An aspartate stands out on this target. It sits in an exposed-looking stretch of loop beside a glycine and a glutamine, and its negative charge invites a basic or hydrogen-bonding partner. The target is a polyketide cyclase from Comamonadaceae, and the binder is a small designed protein that meets it with three strands and a helix. Every structure here is a computed model, and whether a substitution helps, hurts or leaves binding unchanged is likewise a computed judgment, not a measurement.

Target sequence: MFFREFKTTTTASRATVWALWSDVNRWSTWNPGVEQATLVGPFAVGNSFSMTPSGQDALTTRLTHVEEGLAFTDETVLGDISVTVEHRIVPQDPGLLSIVYSARVTGPGAEHIGAAITSDFDEVLDALVKLAEREVATA

Starting binder sequence: MKKLKKLTASIFRRDGKKTTLLKTISVDVLVASPEDKHRAKRKVHSELKKKYAGLPGVFFVLGFEN

The two are predicted to dock like this:
């Protein structure tokens, strides 16, 4: 089993961060870990989306938890392998949010898979908050 | 500034619900920008796709070591 957690802080609003997360079809425009992503229908529990991680094969991922403005979790199942990524917005102080990604992998090769899929999570979090902060500044 | 980074690829095969790690390979890549990482990943992934094209159920997981 693999588990790792990644955190960053931002002055962006909860609504701005949520808008970036819930618009799956635009992830490839800002998320360096995503070459392509397509969601048909609502950003809601039980719905699946296709995603091509950077330099990887395309996969299908399912939304397993969605708390609007707060958190979402996706799960990718490949036989006896399960990859789960939880994303959370956690208020810290007035005007400051903590953004938390937690990755869990179970099954054969979990440590190899976990290390690979999370190797760019610091860059992904940095890209997210930089964009979110720019959109607030221009709004 | 360019730095030498290690790109690791793990080759898996899925047969029904059973998954087996077939092989792990590593390649040293000179990286000056995030685009160099993406280019290297795409190149290695394409080469692996060709090499394993005849074997059903094969998939790859690529990542840079930090």
């Amino acid at each position: 089993m693999f588990f790792r957690e990644f955190k960053t802080t931002t002055t962006a609003s909860r609504a701005t961060v949520w808008a970036l997360w819930s618009d799956v079809n635009r992830w490839s425009t800002w998320n360096p870990g995503v070459e392509q992503a397509t969601l048909v229908g609502p950003f809601a529990v039980g719905n699946s989306f296709s995603m091509t991680p950077s330099g990887q094969d395309a996969l299908t991922t399912r939304l397993t938890h969605v708390e609007e403005g707060l958190a979402f979790t996706d799960e990718t199942v490949l036989g006896d392998i399960s990859v789960t990524v939880e994303h959370r917005i956690v208020p810290q102080d007035p005007g400051l949010l903590s953004i938390v990604y937690s990755a869990r992998v179970t099954g054969p090769g979990a440590e190899h898979i976990g290390a690979a899929i999370t190797s760019d999570f610091d860059e992904v979090l940095d890209a997210l908050v930089k964009l979110a902060e720019r959109e607030v500044a221009t709004a | 500034m360019k730095k030498l980074k290690k790109l690791t690829a793990s080759i898996f095969r899925r047969d029904g619900k059973k998954t087996t790690l077939l092989k792990t390979i590593s390649v040293d890549v000179l990286v000056a920008s995030p685009e160099d990482k993406h280019r290297a990943k795409r190149k290695v992934h394409s080469e692996l796709k060709k090499k394993y094209a005849g074997l059903p159920g094969v998939f790859f997981v690529l990542g840079f070591e930090n």

That aspartate is the target's D57. In the starting model, the binder's helix residues H45 and K49 both engage it, while K37 and R42 on the same helix pair with the target's E123 and E35. The binder's strands cover a greasier area: F12 meets G109 and I113, F59 meets L78, and V61 meets I113. Binder T19 lies against the target's I81 and hydrogen-bonds to D80 through both backbone and side chain. This design is the first template, and each mutant is compared with the template of the moment.

The mutant K18->S/L21->I/K49->W scores below the template. Strand residue 18 stays at the fringe near the target's D80, and I21 shifts from the edge of H112 to contact with G109. On the helix, K49 gives up its salt bridge with D57, and W49 offers a hydrogen bond and ring contact instead. Losing a positive charge beside an acid may contribute, though the three substitutions are not separated. The template stays.

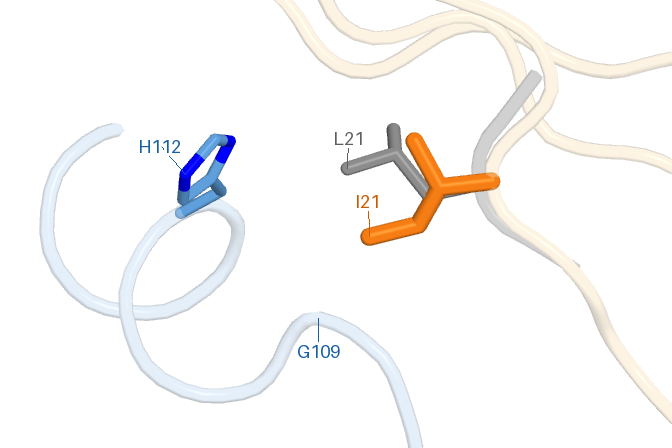
Binder substitution L21->I near the target's G109 and H112, with the old side chain gray, the new one orange and the target's residues blue. The close-ups each come from a single predicted structure, whose polar contacts are dashed; the text goes by what most predictions agree on, which may be fewer bonds.

The single mutant T19->A scores level with the template. Threonine's side-chain hydrogen bond to the target's D80 disappears, but the bond from the binder's backbone remains, as does contact with I81. That surviving backbone bond may be why the smaller, nonpolar side chain is tolerated. The template is unchanged.

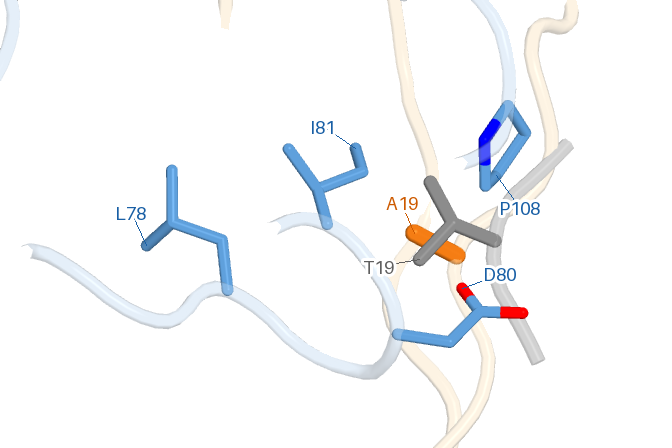
Binder substitution T19->A beside the target's L78, D80, I81 and P108.

With T19->V/K37->R/H45->S/L62->F, the score falls below the template. V19 still touches the target's I81 but has no hydrogen bond to D80. R37 preserves the salt bridge with E123, as expected of another basic residue. S45 turns to the backbone of G55 and drops its bond to D57, while K49's salt bridge with D57 also vanishes. F62 adds contact with G55 and Q56. The weakened hold on D57 is a plausible cause, but no one substitution can be blamed, and the template stays.

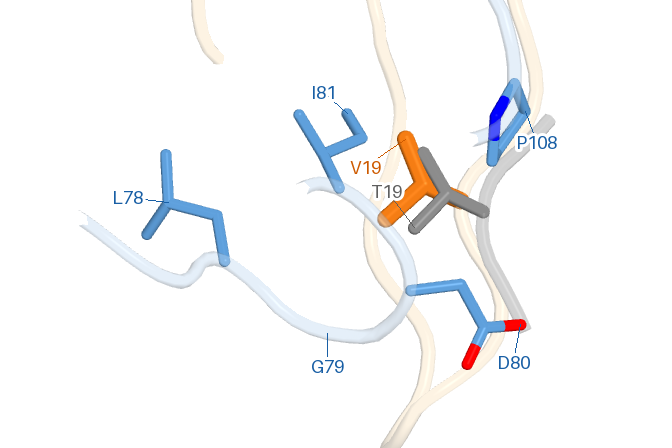
Binder substitution T19->V beside the target's L78, G79, D80, I81 and P108.

The mutant H38->R scores above the template. This helix residue exchanges a hydrogen bond with the target's S54 for simple contact with it, and binder F59 loses its touch on L78. Neither change explains the gain, so the contacts leave its cause open. R38 enters the template.

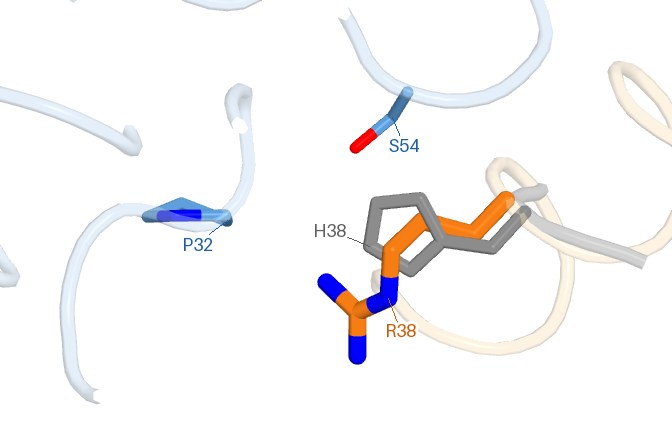
Binder substitution H38->R near the target's P32 and S54.

Next on the helix, H45->N also lifts the score above the template. Histidine's contact with the target's G55 and Q56 goes, yet its hydrogen bond to D57 is kept by the asparagine, and binder F59 regains L78. A compact polar side chain may be enough to serve D57 here. N45 joins R38 in the template.

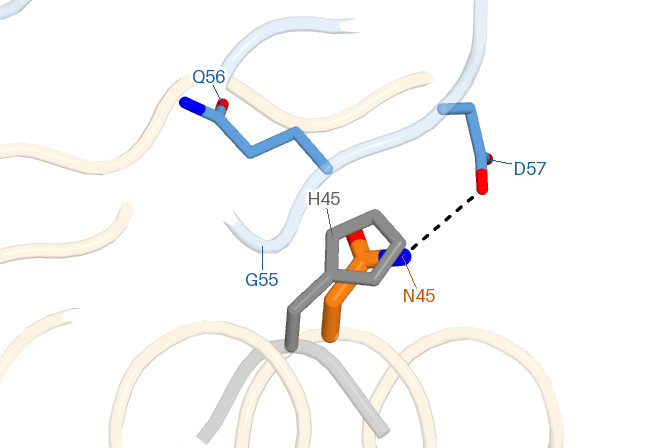
Binder substitution H45->N at the target's G55, Q56 and D57.

The combination R14->M/T19->V/P34->T scores above the template. On the first strand, M14 settles against the target's L78 and G79, which R14 only grazed. V19 gives up the side-chain bond to D80, keeps the backbone one, and touches G79 and I81. T34, at the helix, comes only marginally near P32. The nonpolar side chains at 14 and 19 plausibly suit L78 and I81, but the credit cannot be divided. All three substitutions are carried forward.

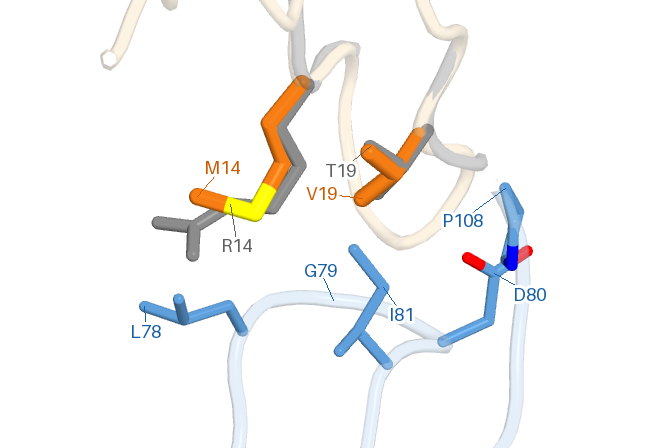
Binder substitutions T19->V and R14->M around the target's L78, G79, D80, I81 and P108.

The mutant S10->L/N45->R/F60->Y scores far below the template. On paper it gains: L10 reaches the target's H112 and I113, and R45 forms a salt bridge with D57 while touching Q56. Y60 remains peripheral to Q56. Elsewhere, though, binder F12 loses I81, L21 loses H112 and R42 loses its contact with G55. These scattered losses may outweigh the added charge pairing, but the substitutions are not tested apart. The template stays.

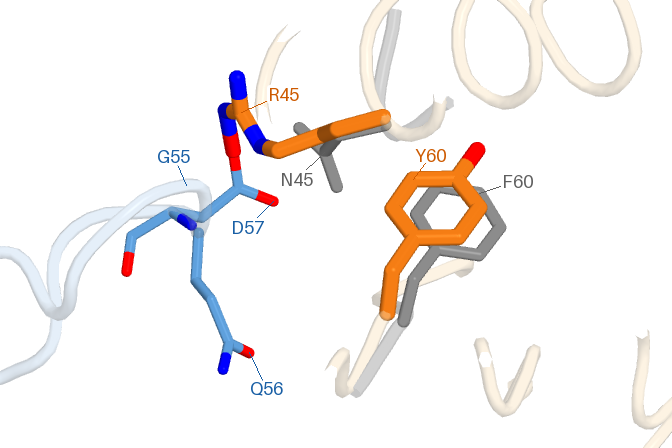
Binder substitutions N45->R and F60->Y near the target's G55, Q56 and D57.

The mutant V19->A scores level with the template. Alanine gives up valine's contact with the target's G79 but still meets I81, and the binder's backbone still bonds to D80. Both side chains are nonpolar, which probably makes the exchange a mild one. V19 stays in the template.

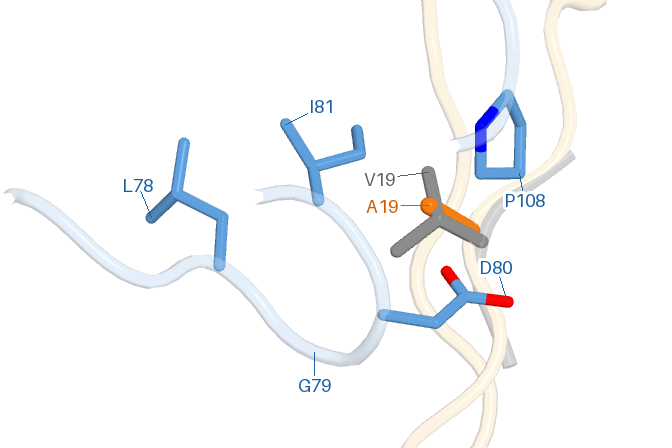
Binder substitution V19->A beside the target's L78, G79, D80, I81 and P108.

Returning the helix residue to histidine, R38->H also scores level with the template. H38 bonds to the backbone of the target's P32 and touches S54, while the neighboring binder residue R42 loses its salt bridge with E35. The gain and the loss may offset each other. So arginine's earlier advantage over histidine does not show up in this newer background, and R38 stays.

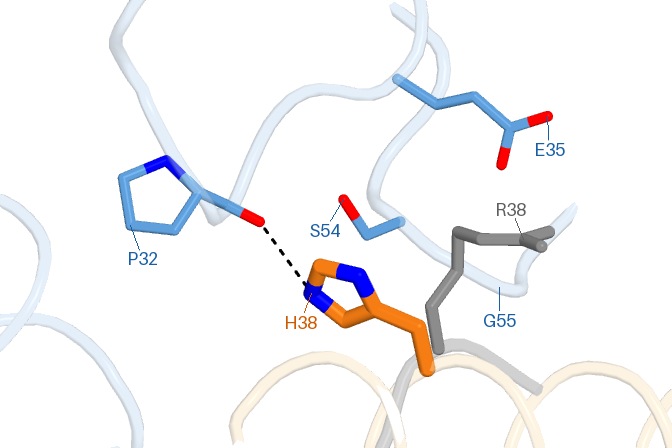
Binder substitution R38->H near the target's P32, E35, S54 and G55.

The mutant R38->I/F60->D/F64->N scores far below the template. I38 rests against the target's S54, D60 uses its backbone to bond with Q56, and N64 stays at the margin by S119. Meanwhile binder V19 loses its backbone bond to D80, N45 loses D57, and K49 loses its contact with D57. Replacing two aromatic residues on the third strand with polar ones may be disruptive, though the damage cannot be assigned to any one substitution. The template holds.

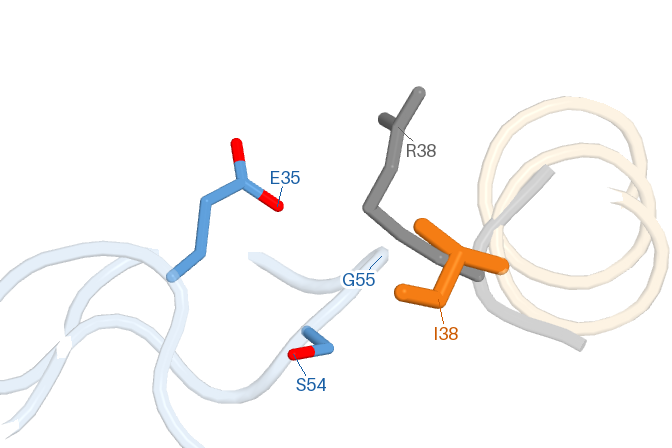
Binder substitution R38->I near the target's E35, S54 and G55.

The mutant R42->K scores level with the template. Lysine retains the salt bridge with the target's E35, and the binder's backbone at this position gains a hydrogen bond to the backbone of G55. Keeping the positive charge opposite E35 is the likely reason little changes. R42 remains.

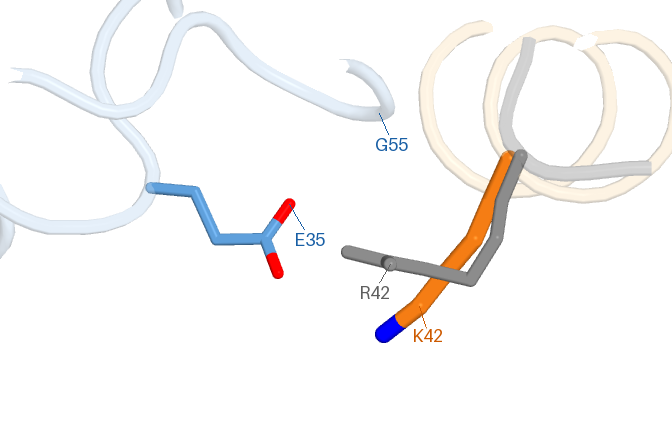
Binder substitution R42->K facing the target's E35 and G55.

The mutant V19->L/R38->Y/K41->V/L62->Q scores far below the template, despite a wealth of new contacts. Y38 meets the target's P32, G33, S54 and D120, with hydrogen bonds to D120 and to the backbone of G33, and V41 touches G55 and Q56. But L19 loses both G79 and the backbone bond to D80, the binder's K17 also loses its bond there, and N45 lets go of D57. Q62 keeps its backbone bond to Q56 without leucine's side-chain contact. The loss of several polar anchors may matter more than what Y38 adds. The template is kept.

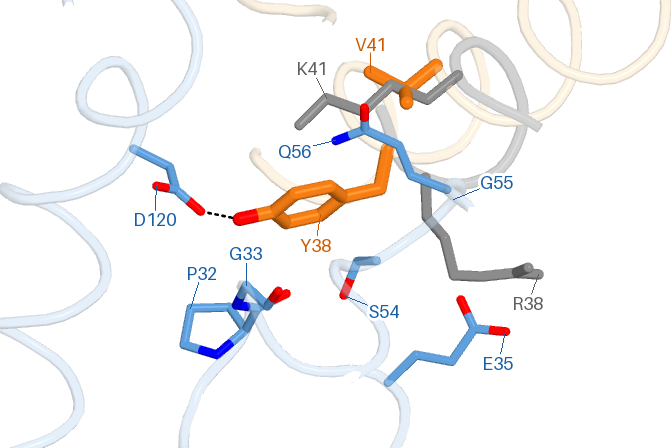
Binder substitutions R38->Y and K41->V among the target's P32, G33, E35, S54, G55, Q56 and D120.

The mutant M14->R scores level with the template. The arginine, like the methionine, lies against the target's L78 and G79. Long side chains of either character can apparently fill this spot, so a nonpolar residue is not essential at 14. M14 stays in place.

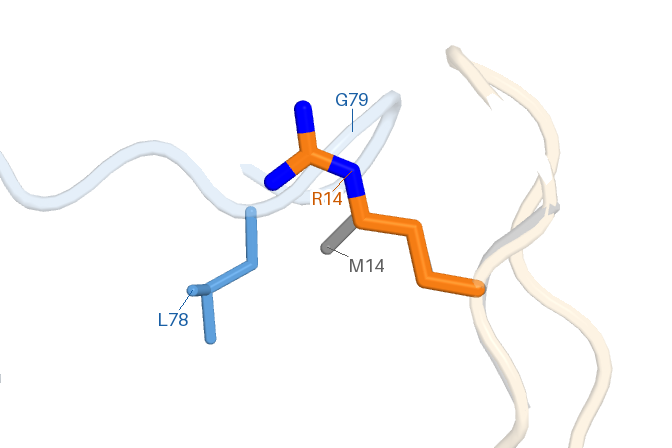
Binder substitution M14->R against the target's L78 and G79.

The mutant N45->Q/V61->L/L62->Q scores far below the template. Q45 keeps its bond to the target's D57 and adds one to the backbone of Q56, along with contact at G55. L61 still meets I113. Q62, however, swaps its backbone bond to Q56 for a side-chain bond to the backbone of G55, and at a distance binder F12 loses I81 and G109 while V19 loses its backbone bond to D80. Putting a polar side chain in place of L62 may be part of the trouble, but the trio is not resolved. The template stays.

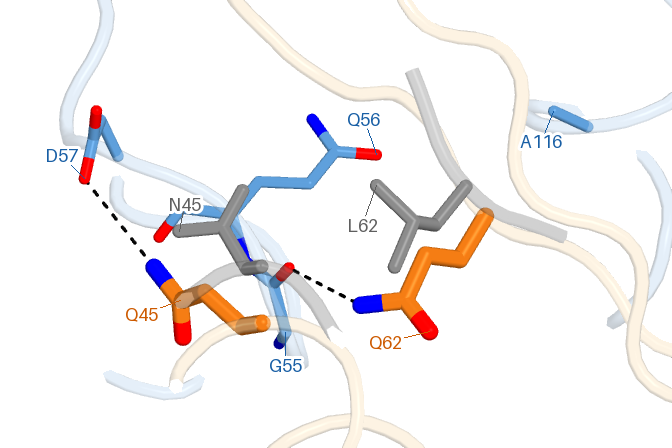
Binder substitutions N45->Q and L62->Q near the target's G55, Q56, D57 and A116.

On the third strand, V61->W scores below the template. Tryptophan spreads over the target's L59, L78, I113 and I117, far more nonpolar surface than valine reaches, while binder K49 loses contact with D57. The ring may simply be too large for this position. V61 is retained.

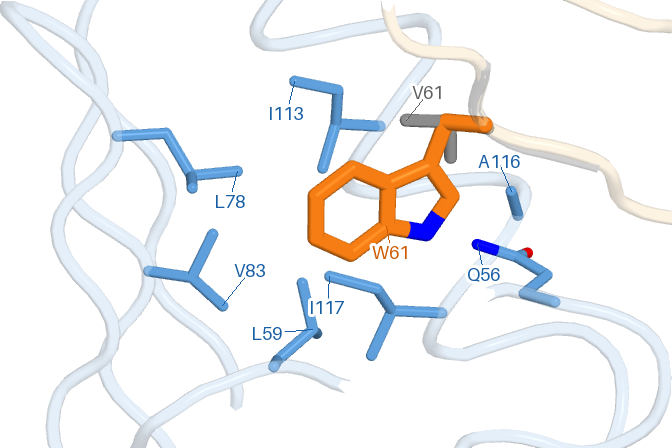
Binder substitution V61->W amid the target's Q56, L59, L78, V83, I113, A116 and I117.

The mutant K17->I scores level with the template. This loop residue loses its contact with the target's G79 but keeps the hydrogen bond between its backbone and that of D80. Since that bond does not rely on the side chain, lysine's charge appears dispensable. K17 stays.

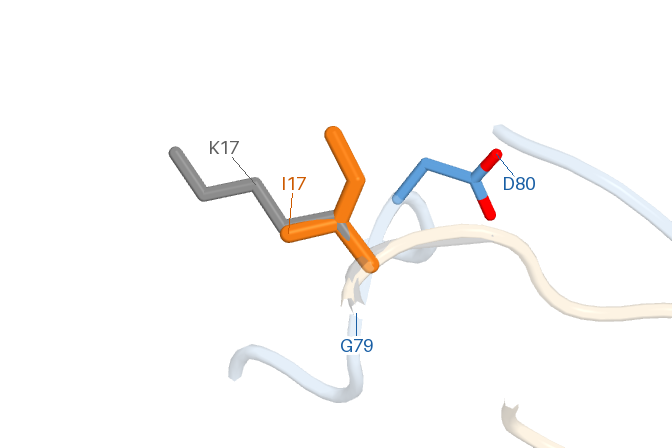
Binder substitution K17->I near the target's G79 and D80.

The mutant T8->V/M14->L/V19->A/T24->V scores above the template. V8 lies away from the target, as T8 did. L14 keeps L78 but not G79, A19 keeps I81 and the backbone bond to D80, and V24 holds the place of T24 against H112. Two polar threonines become nonpolar, which may suit the strands, but the contacts barely account for the gain. V19->A alone was neutral, so the benefit lies in the other substitutions or in the combination. All four enter the template.

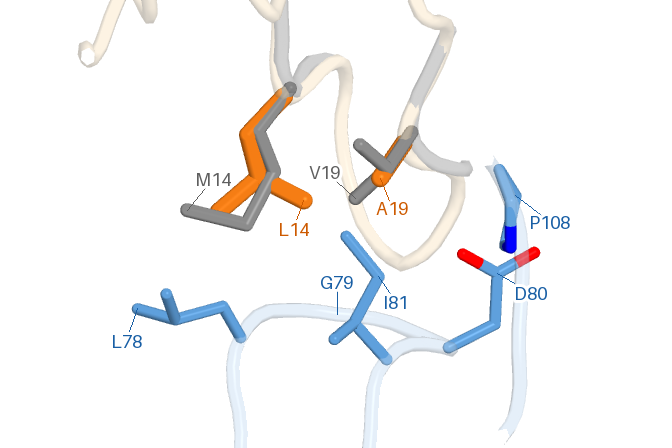
Binder substitutions V19->A and M14->L around the target's L78, G79, D80, I81 and P108.

The mutant V61->D scores below the template. The aspartate still touches the target's I113, but binder L21 loses H112. A charged side chain is a poor match for nonpolar I113, which plausibly explains the drop. V61 stays.

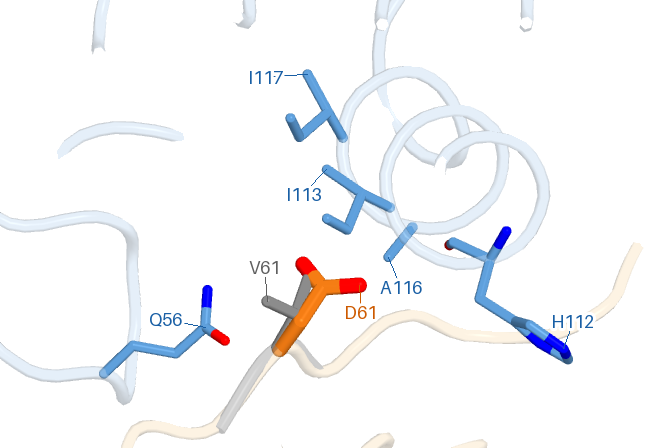
Binder substitution V61->D near the target's Q56, H112, I113, A116 and I117.

The best design overall is therefore the template formed by T8->V/M14->L/V19->A/T24->V. Compared with the starting design it carries V8, L14, A19, V24, T34, R38 and N45, and it scores far above it, with a confidently modelled interface.

Final binder sequence: MKKLKKLVASIFRLDGKKATLLKVISVDVLVASTEDKRRAKRKVNSELKKKYAGLPGVFFVLGFEN

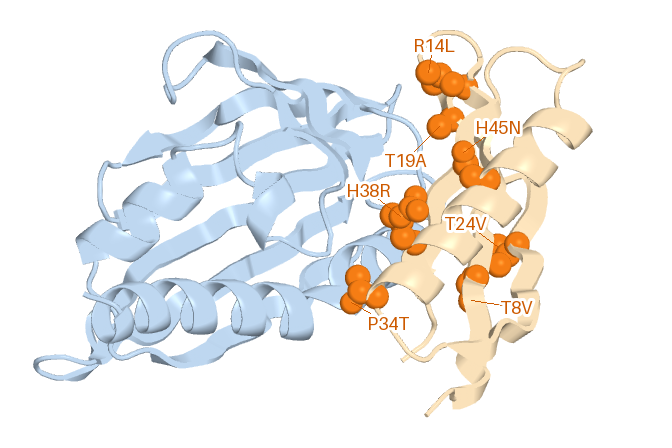
The whole final complex, with the target pale blue, the binder pale orange and the side chains that differ from the start shown as orange spheres.

What this target wants, according to the predictions, is a helix with well-placed polar and basic residues beside strands that stay largely nonpolar. On the helix, position 42 favors a positive charge facing the target's E35, and arginine and lysine do equally well. K37 plays a similar part with E123; arginine preserves that salt bridge, but was tried only in a losing combination. Near D57, the predictions favor N45 over histidine, with K49 supplying a charge nearby. Serine, arginine and glutamine at 45 all appear in losing combinations, so none is ruled out by itself. Position 38 accepts arginine or histidine, with arginine ahead only in the original background; isoleucine and tyrosine there remain doubtful.

On the strands, V61 has the clearest requirement: a modest nonpolar side chain against I113, since tryptophan and aspartate each lower the score alone. Position 19 favors a small side chain, with alanine as good as threonine or valine in direct tests, provided the backbone can still bond to D80. The same backbone logic lets residue 17 vary. Position 14 is permissive beside L78, and leucine there belongs to the best design. L62 is best left alone: phenylalanine and glutamine occur only in mutants that score lower, though always with other changes.

The broader caution is that extra contacts do not guarantee a better prediction. W61 gains nonpolar surface and Y38 gains hydrogen bonds, yet their mutants score lower. The predictions favor small, compatible substitutions that leave the rest of the interface in place, and they advise against bulk or charge at V61 and against trading away the polar links to D57 and D80 for new contacts elsewhere.